Researcher: A tyrosine stands out on this target, the flagellar protein FliJ from Ralstonia pickettii, because both helices of our 72-residue minibinder gather around it.

The target sequence is MDELLRALASLQRSVVETETGLERLRAQYKDQSRAAADAAKMRLDVNAYRQGLRWLTALQAVMQEENAKLQALLEERVEVQAAYVTQQQKLDAMDQHRDDCIADYALEQSRRASAQADQDWIMRQGQPMLGADV

The starting binder is SEEEELIKLLFKLTNQLQDLVIQLEKAEKSGNDEEKKKLNKEIQKVFSKMIKVIDALEKEDDEEEKEEKKEE

Here is the predicted structure of the unmutated complex.
């Protein structure tokens, strides 16, 4: 149980970390896109186009990688959450079964005690009654 | 979301620019000056589209910031 909660907490931290990183990369991509477009306005130079696109392409690749990582983390979180719910249901069922068994044992012990007391009473009744009849 | 769609459009425009620059490099190697001029114009058109998308994204950020202030 505690291991699943630790795994879930770790996954959530990784999700938040990745989402935060993607927001930062998104802002960088917007800034670099504007810088490249502004530079292109001022110059018709193939090397300037290449340099600006190199940066944009590198950022795009990193963003795509991080987004794939985020999707994998989200899928894993769903699986761990489902496993946690399933394990909690199993523990609840086992607790109910144990409680039922304890109740059955207590009832059986009470029935045996009552039967023993009835037998003892019958023996005392027979013994004192036989003597009294005497 | 609208922001996610605009980012996808920027990715598409960046990919178009990559393809155009590759074509421009080929035109440079072959010495085809007419094709170079055509590709430079197309590249400028794609950059102009990028500016419009960036402007839309900056509008989205400004609107989001205003909504957060209202919720305070």
């Amino acid at each position: 149980m505690d291991e699943l909660l630790r795994a879930l907490a770790s996954l959530q931290r990784s999700v938040v970390e990745t989402e935060t990183g993607l927001e930062r990369l998104r802002a960088q991509y917007k800034d670099q896109s504007r810088a490249a477009a502004d530079a292109a306005k001022m110059r018709l130079d193939v090397n300037a186009y290449r340099q600006g696109l190199r940066w944009l392409t590198a950022l795009q690749a990193v963003m795509q990688e991080e987004n794939a990582k985020l999707q994998a983390l989200l899928e894993e979180r769903v699986e761990v959450q489902a496993a946690y719910v399933t394990q909690q249901q199993k523990l609840d069922a086992m607790d109910q079964h144990r409680d039922d068994c304890i109740a059955d044992y207590a009832l059986e012990q009470s029935r045996r005690a009552s039967a023993q007391a009835d037998q003892d009473w019958i023996m005392r009744q027979g013994q004192p009654m036989l003597g009294a009849d005497v | 979301s609208e922001e996610e769609e605009l980012i996808k459009l920027l990715f598409k425009l960046t990919n178009q620019l990559q393809d155009l620059v590759i074509q421009l490099e080929k035109a440079e190697k072959s010495g085809n000056d007419e094709e170079k001029k055509k590709l430079n114009k197309e590249i400028q058109k794609v950059f102009s589209k990028m500016i419009k998308v960036i402007d839309a994204l900056e509008k989205e950020d400004d609107e989001e910031e205003k909504e957060e202030k209202k919720e305070e």

How do they meet?

Modeller: That tyrosine is Y49. The binder's first helix also lies along target Y29, L53 and R50, while its second crosses A36, A37 and A40 and brings acidic residues to K30 and R34. Every structure and every gain, loss or tie here is computed, not measured. Each round is compared with the reference, the best design so far.

Researcher: We begin with L17M+E25I, in the first helix. L17 rests on target L53, and E25 forms a salt bridge with target R50. Is that predicted to be favourable?

Modeller: No, strongly unfavourable. M17 still meets L53 and I25 lies against R50, but the salt bridge is gone. Losing the charge pair is a plausible cause, though methionine may contribute.

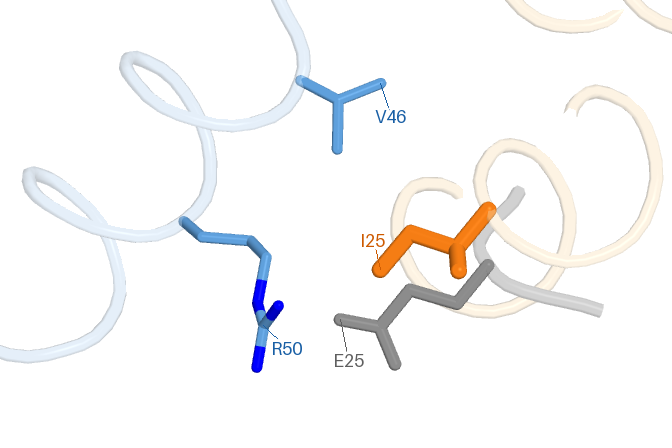
E25I near target V46 and R50, with the old side chain gray, the new one orange and target residues blue. The close-ups each come from a single predicted structure, whose polar contacts are dashed; the description keeps to bonds found in a majority of the models.

Researcher: Binder T14 hydrogen-bonds to target Y29. Is complex formation favoured or disfavoured by T14S?

Modeller: Disfavoured, in the prediction. Serine keeps the hydrogen bond, so the contacts don't explain it. Threonine's methyl group may help fill space or orient the hydroxyl.

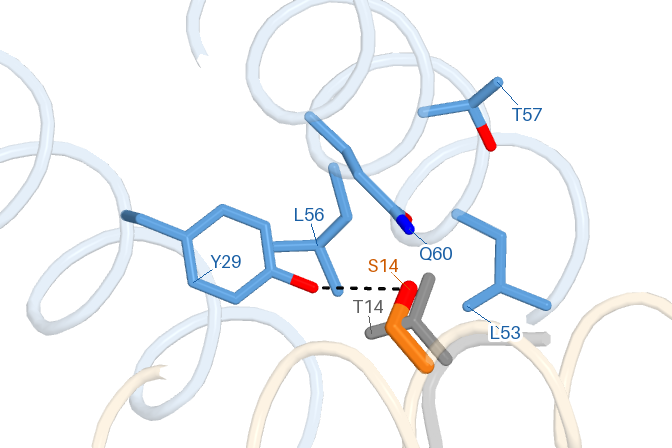
T14S with target Y29, L53, L56, T57 and Q60.

Researcher: L17I+E25D changes the leucine on target L53 and the glutamate paired with target R50. Does it weaken predicted binding?

Modeller: No, it strengthens it, and this becomes the reference. I17 stays on L53, while D25 keeps the salt bridge and also touches target V46. Binder T14 gains contact with target L56, and binder N40 hydrogen-bonds to Y49, although binder Q18 loses its bond to target T57. The shorter acid may allow a closer fit, but neither swap can be credited alone.

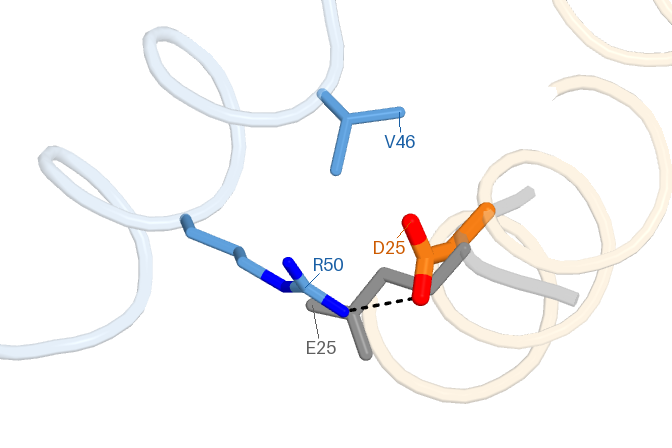
E25D with target V46 and R50.

Researcher: In the second helix, F47 covers target A36, A37, A40 and Y49, and I54 touches target S33 and R34. Is the F47M+I54D version predicted to bind better than the reference?

Modeller: No, far more poorly, and the complex cannot be placed reliably. Removing a ring and putting a charge into a packing position could each be costly.

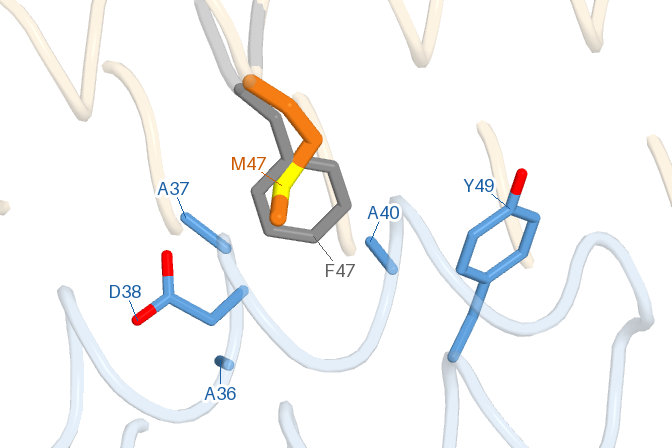
F47M, laid onto the earlier design's pose, with target A36, A37, D38, A40 and Y49.

Researcher: Binder F11, in the first helix, lies against target Y29, Q60 and M63. Is F11V a favourable change?

Modeller: No, it is predicted to be very unfavourable, with no trustworthy binding arrangement. Valine is probably too small to span the surface that the ring covers.

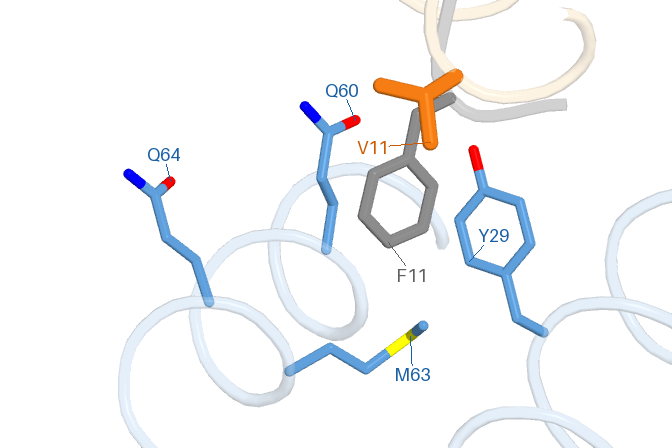
F11V with target Y29, Q60, M63 and Q64.

Researcher: Binder Q44 hydrogen-bonds to target Y49 and the backbone of A40, and touches the target's loop residue L44. Does Q44L favour or disfavour the modelled complex?

Modeller: It heavily disfavours it. Leucine touches target A40 and L44 but cannot make those hydrogen bonds, and binder N40 loses its bond to Y49 too. This spot appears to need an amide, despite its greasy neighbours.

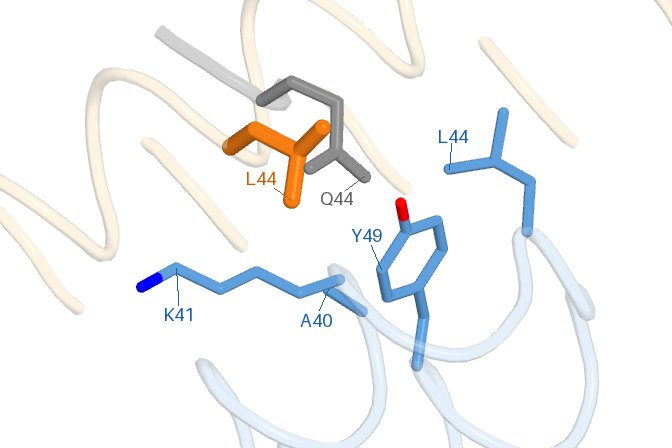
Q44L with target A40, K41, L44 and Y49.

Researcher: Binder E4 has no steady target contact, while F47 sits between the target's alanines and Y49. Does E4Y+F47I make a weaker binder?

Modeller: Yes, weaker by prediction. Y4 finds no steady partner either, and I47 keeps A37 and A40 but loses A36 and Y49. The smaller footprint is the likelier cause, though the swaps come together.

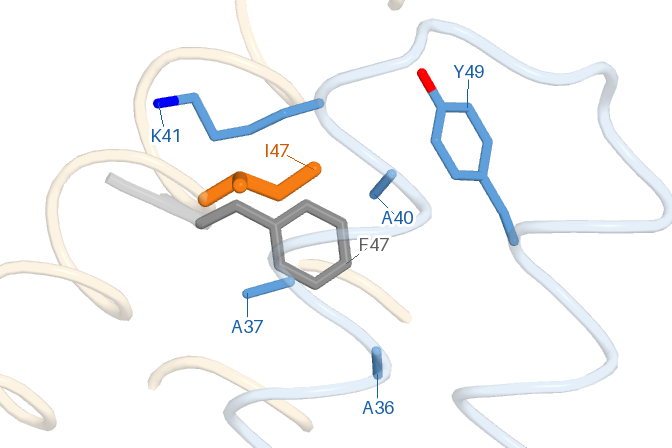
F47I with target A36, A37, A40, K41 and Y49.

Researcher: What about F47L alone, replacing that same ring over the alanines and Y49? Is it expected to beat the reference?

Modeller: No, it falls far behind. Leucine reaches target A37, A40, K41 and Y49 but misses A36, and binder L24 comes off Y49. New polar contacts elsewhere don't compensate. Alanines leave a shallow surface that a broad, flat ring probably fills best.

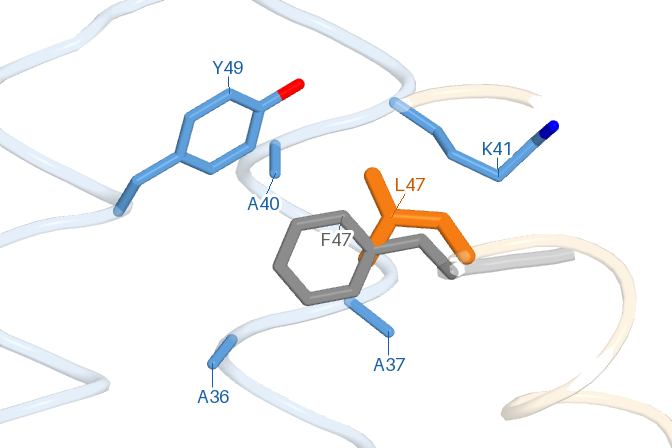
F47L with target A36, A37, A40, K41 and Y49.

Researcher: Binder I17 rests on target L53. Is I17F predicted to be favourable?

Modeller: No, very unfavourable. The ring adds contact with Y49, but binder N40 loses its hydrogen bond there, and binder D25 no longer nestles against V46 and R50. The extra bulk seems to disturb the neighbouring fit.

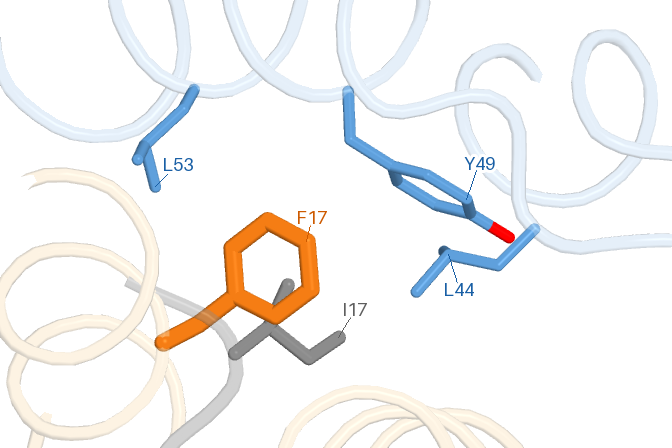
I17F with target L44, Y49 and L53.

Researcher: F11L+E58D changes the ring on target Y29, Q60 and M63, and the second-helix glutamate paired with target R34. Is complex formation favoured?

Modeller: Disfavoured, as computed. L11 keeps Y29 and Q60 but loses M63, while D58 pairs with both K30 and R34. I suspect the shorter reach at 11, although this round doesn't isolate it.

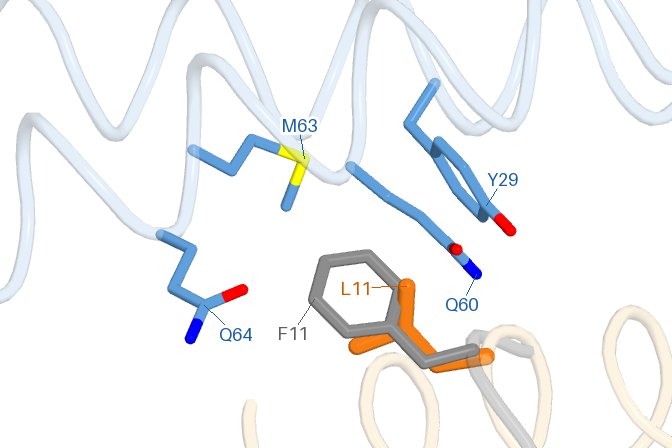
F11L with target Y29, Q60, M63 and Q64.

Researcher: Binder L10 leans on target Y29, and F47 covers the alanines and Y49. Does L10M+F47M weaken predicted binding?

Modeller: Yes, greatly. M10 still meets Y29, but M47 misses A36, and binder V21 and L24 both leave Y49. Isoleucine and leucine at 47 also miss A36, which points towards the lost ring without clearing L10M.

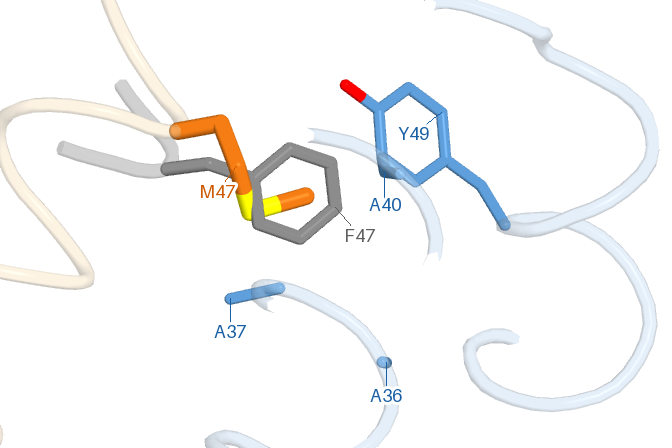
F47M with target A36, A37, A40 and Y49.

Researcher: Binder V21 sits against target Y49 and L53, whereas E4 has no regular partner. Is the E4L+V21A version a better binder?

Modeller: No, a much poorer one in the model. L4 only grazes target R26, and A21 only brushes R50. Binder L24 also loses V46 and Y49. Alanine probably leaves a gap in this hydrophobic cluster, though E4L may share the blame.

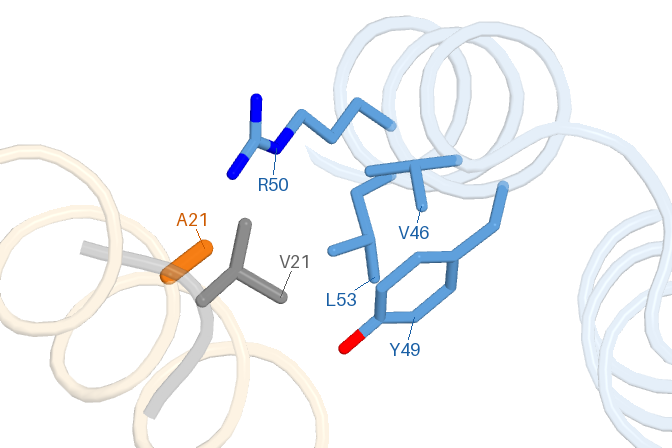
V21A with target V46, Y49, R50 and L53.

Researcher: Is F11I, at the ring touching target Y29, Q60 and M63, a favourable change?

Modeller: No, the predicted loss is large. Isoleucine retains Y29 and Q60 but, like leucine, misses M63. Binder Q18 regains its bond to target T57, while binder N40 loses its bond to Y49. Hydrophobicity without the ring's reach appears insufficient.

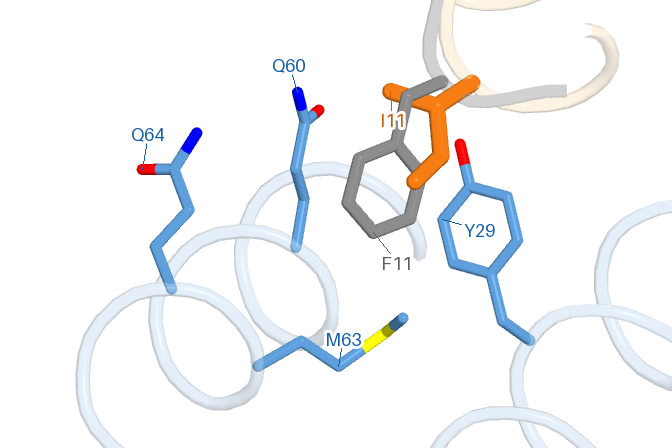
F11I with target Y29, Q60, M63 and Q64.

Researcher: Q44I+E58Y replaces the amide bonded to target A40 and Y49, and the acid paired with target R34. Is the complex favoured or disfavoured?

Modeller: Strongly disfavoured, and the prediction settles on no dependable arrangement. Isoleucine cannot supply the amide's hydrogen bonds, nor tyrosine the salt bridge, so either could matter.

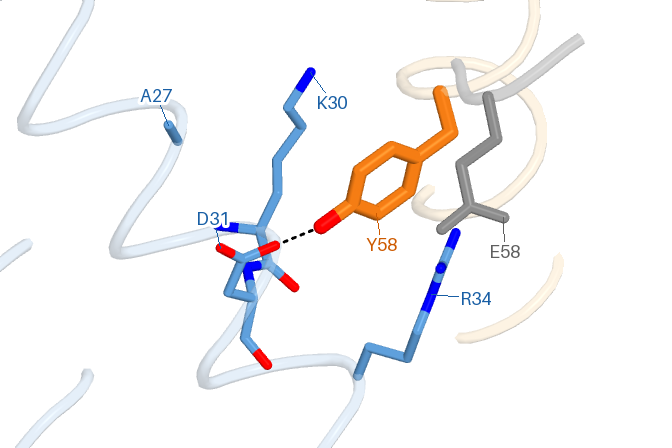
E58Y with target A27, K30, D31 and R34.

Researcher: Binder I54 touches target S33 and R34. Does I54V make a weaker binder?

Modeller: No, a stronger one by prediction, and it joins L17I+E25D in the reference. V54 lies against K30 and R34, and binder E58 now touches K30 too. Trimming one carbon may let the helix settle closer to the nonpolar stems of these basic side chains.

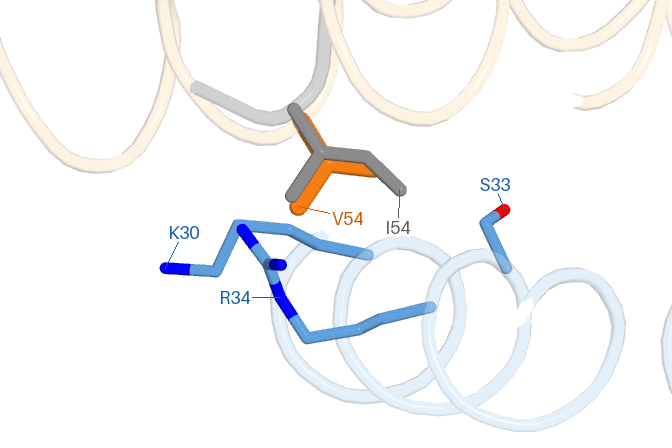
I54V with target K30, S33 and R34.

Researcher: Binder I43 touches Y49, and its neighbour Q44 hydrogen-bonds to Y49 and the target's A40 backbone. Is the I43V+Q44M version expected to outdo the reference?

Modeller: No, it's poorer. V43 keeps Y49, and M44 touches A40 and Y49 without the hydrogen bonds. That echoes Q44L, though I43V's share is unknown.

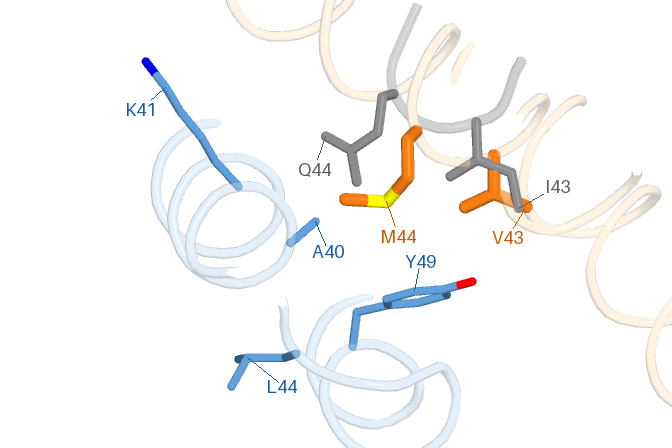
Q44M and I43V with target A40, K41, L44 and Y49.

Researcher: Binder E3 only skims target R26, while E58 touches K30 and pairs with R34. Is E3R+E58D favourable?

Modeller: It is predicted to be about neutral, so the reference stays. R3 forms a salt bridge with target E23, and D58 pairs with both K30 and R34. Such exposed charge pairs may gain little over contact with water.

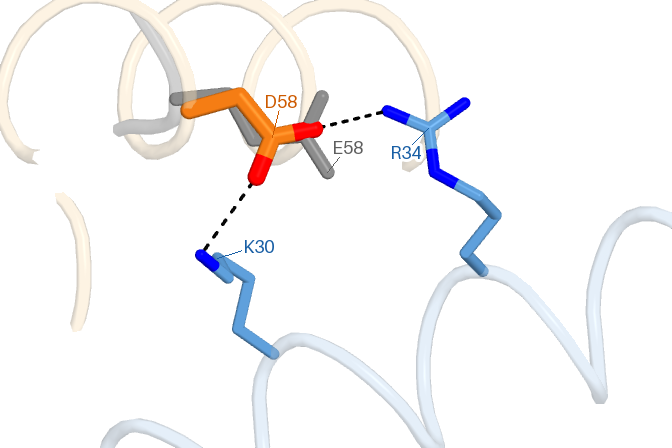
E58D with target K30 and R34.

Researcher: E3R+Q44M changes the glutamate near target R26 and the amide bonded to target A40 and Y49. Is complex formation favoured?

Modeller: Sharply disfavoured, in the model. R3 again pairs with E23, while M44 touches target A40, K41 and L44 but makes no hydrogen bonds. Since E3R also appears in the neutral pair, Q44M is the likelier cause.

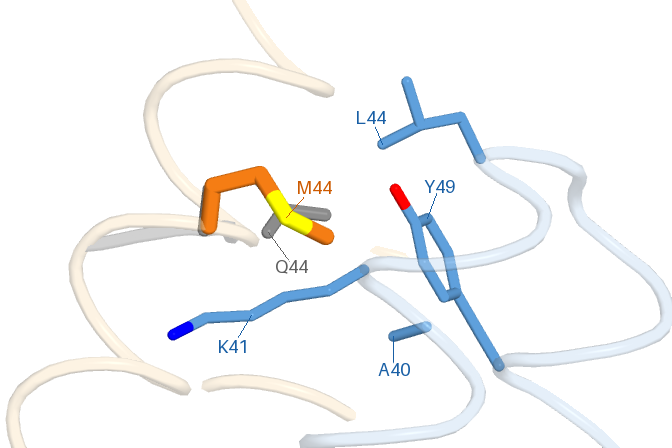
Q44M with target A40, K41, L44 and Y49.

Researcher: F11I+Q44M replaces the ring on target Y29, Q60 and M63, along with the amide on target A40 and Y49. Does it weaken predicted binding?

Modeller: Yes, by a wide margin. I11 again misses M63, M44 makes only glancing contact with target K41 and Y49, and binder N40 loses its bond to Y49. F11I is costly alone, so what Q44M adds is unclear.

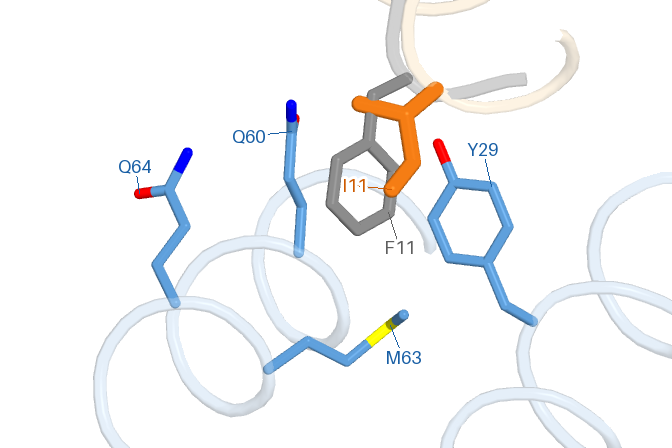
F11I with target Y29, Q60, M63 and Q64.

Researcher: Which design comes out best?

Modeller: The one carrying L17I+E25D+I54V. It is predicted to bind far better than the start, with a confidently modelled interface.

Its sequence is SEEEELIKLLFKLTNQIQDLVIQLDKAEKSGNDEEKKKLNKEIQKVFSKMIKVVDALEKEDDEEEKEEKKEE

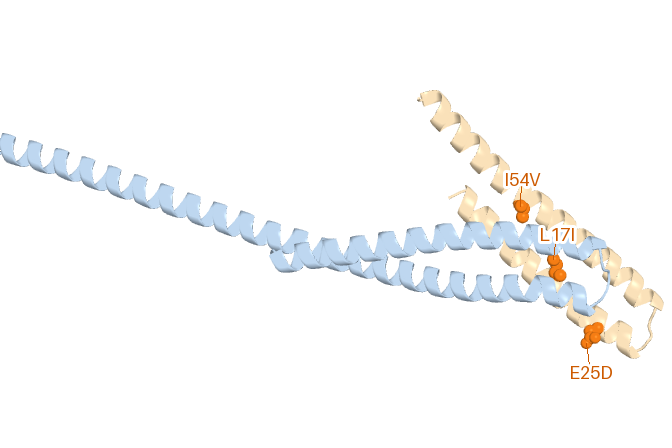
The final complex, with the target pale blue, the binder pale orange and side chains that differ from the start as orange spheres.

Researcher: What does this target want from a binder?

Modeller: The predictions favour phenylalanine at binder 11, spanning target Y29, Q60 and M63, and at 47, covering the alanines beside Y49. They favour glutamine at 44 for hydrogen bonds to Y49 and the A40 backbone, and threonine over serine at 14. Compact, branched side chains suit 17 and 21 against L53, and valine suits 54. The best design also sets acids against basic target residues: D25 at R50, and D55, E58 and D61 along K30 and R34.

Going by these predictions, avoid aliphatic replacements for either ring, a nonpolar residue at 44 and a bulky ring at 17. Shrinking 21 or removing the charge at 25 or 58 also looks risky, though that evidence comes only from paired swaps.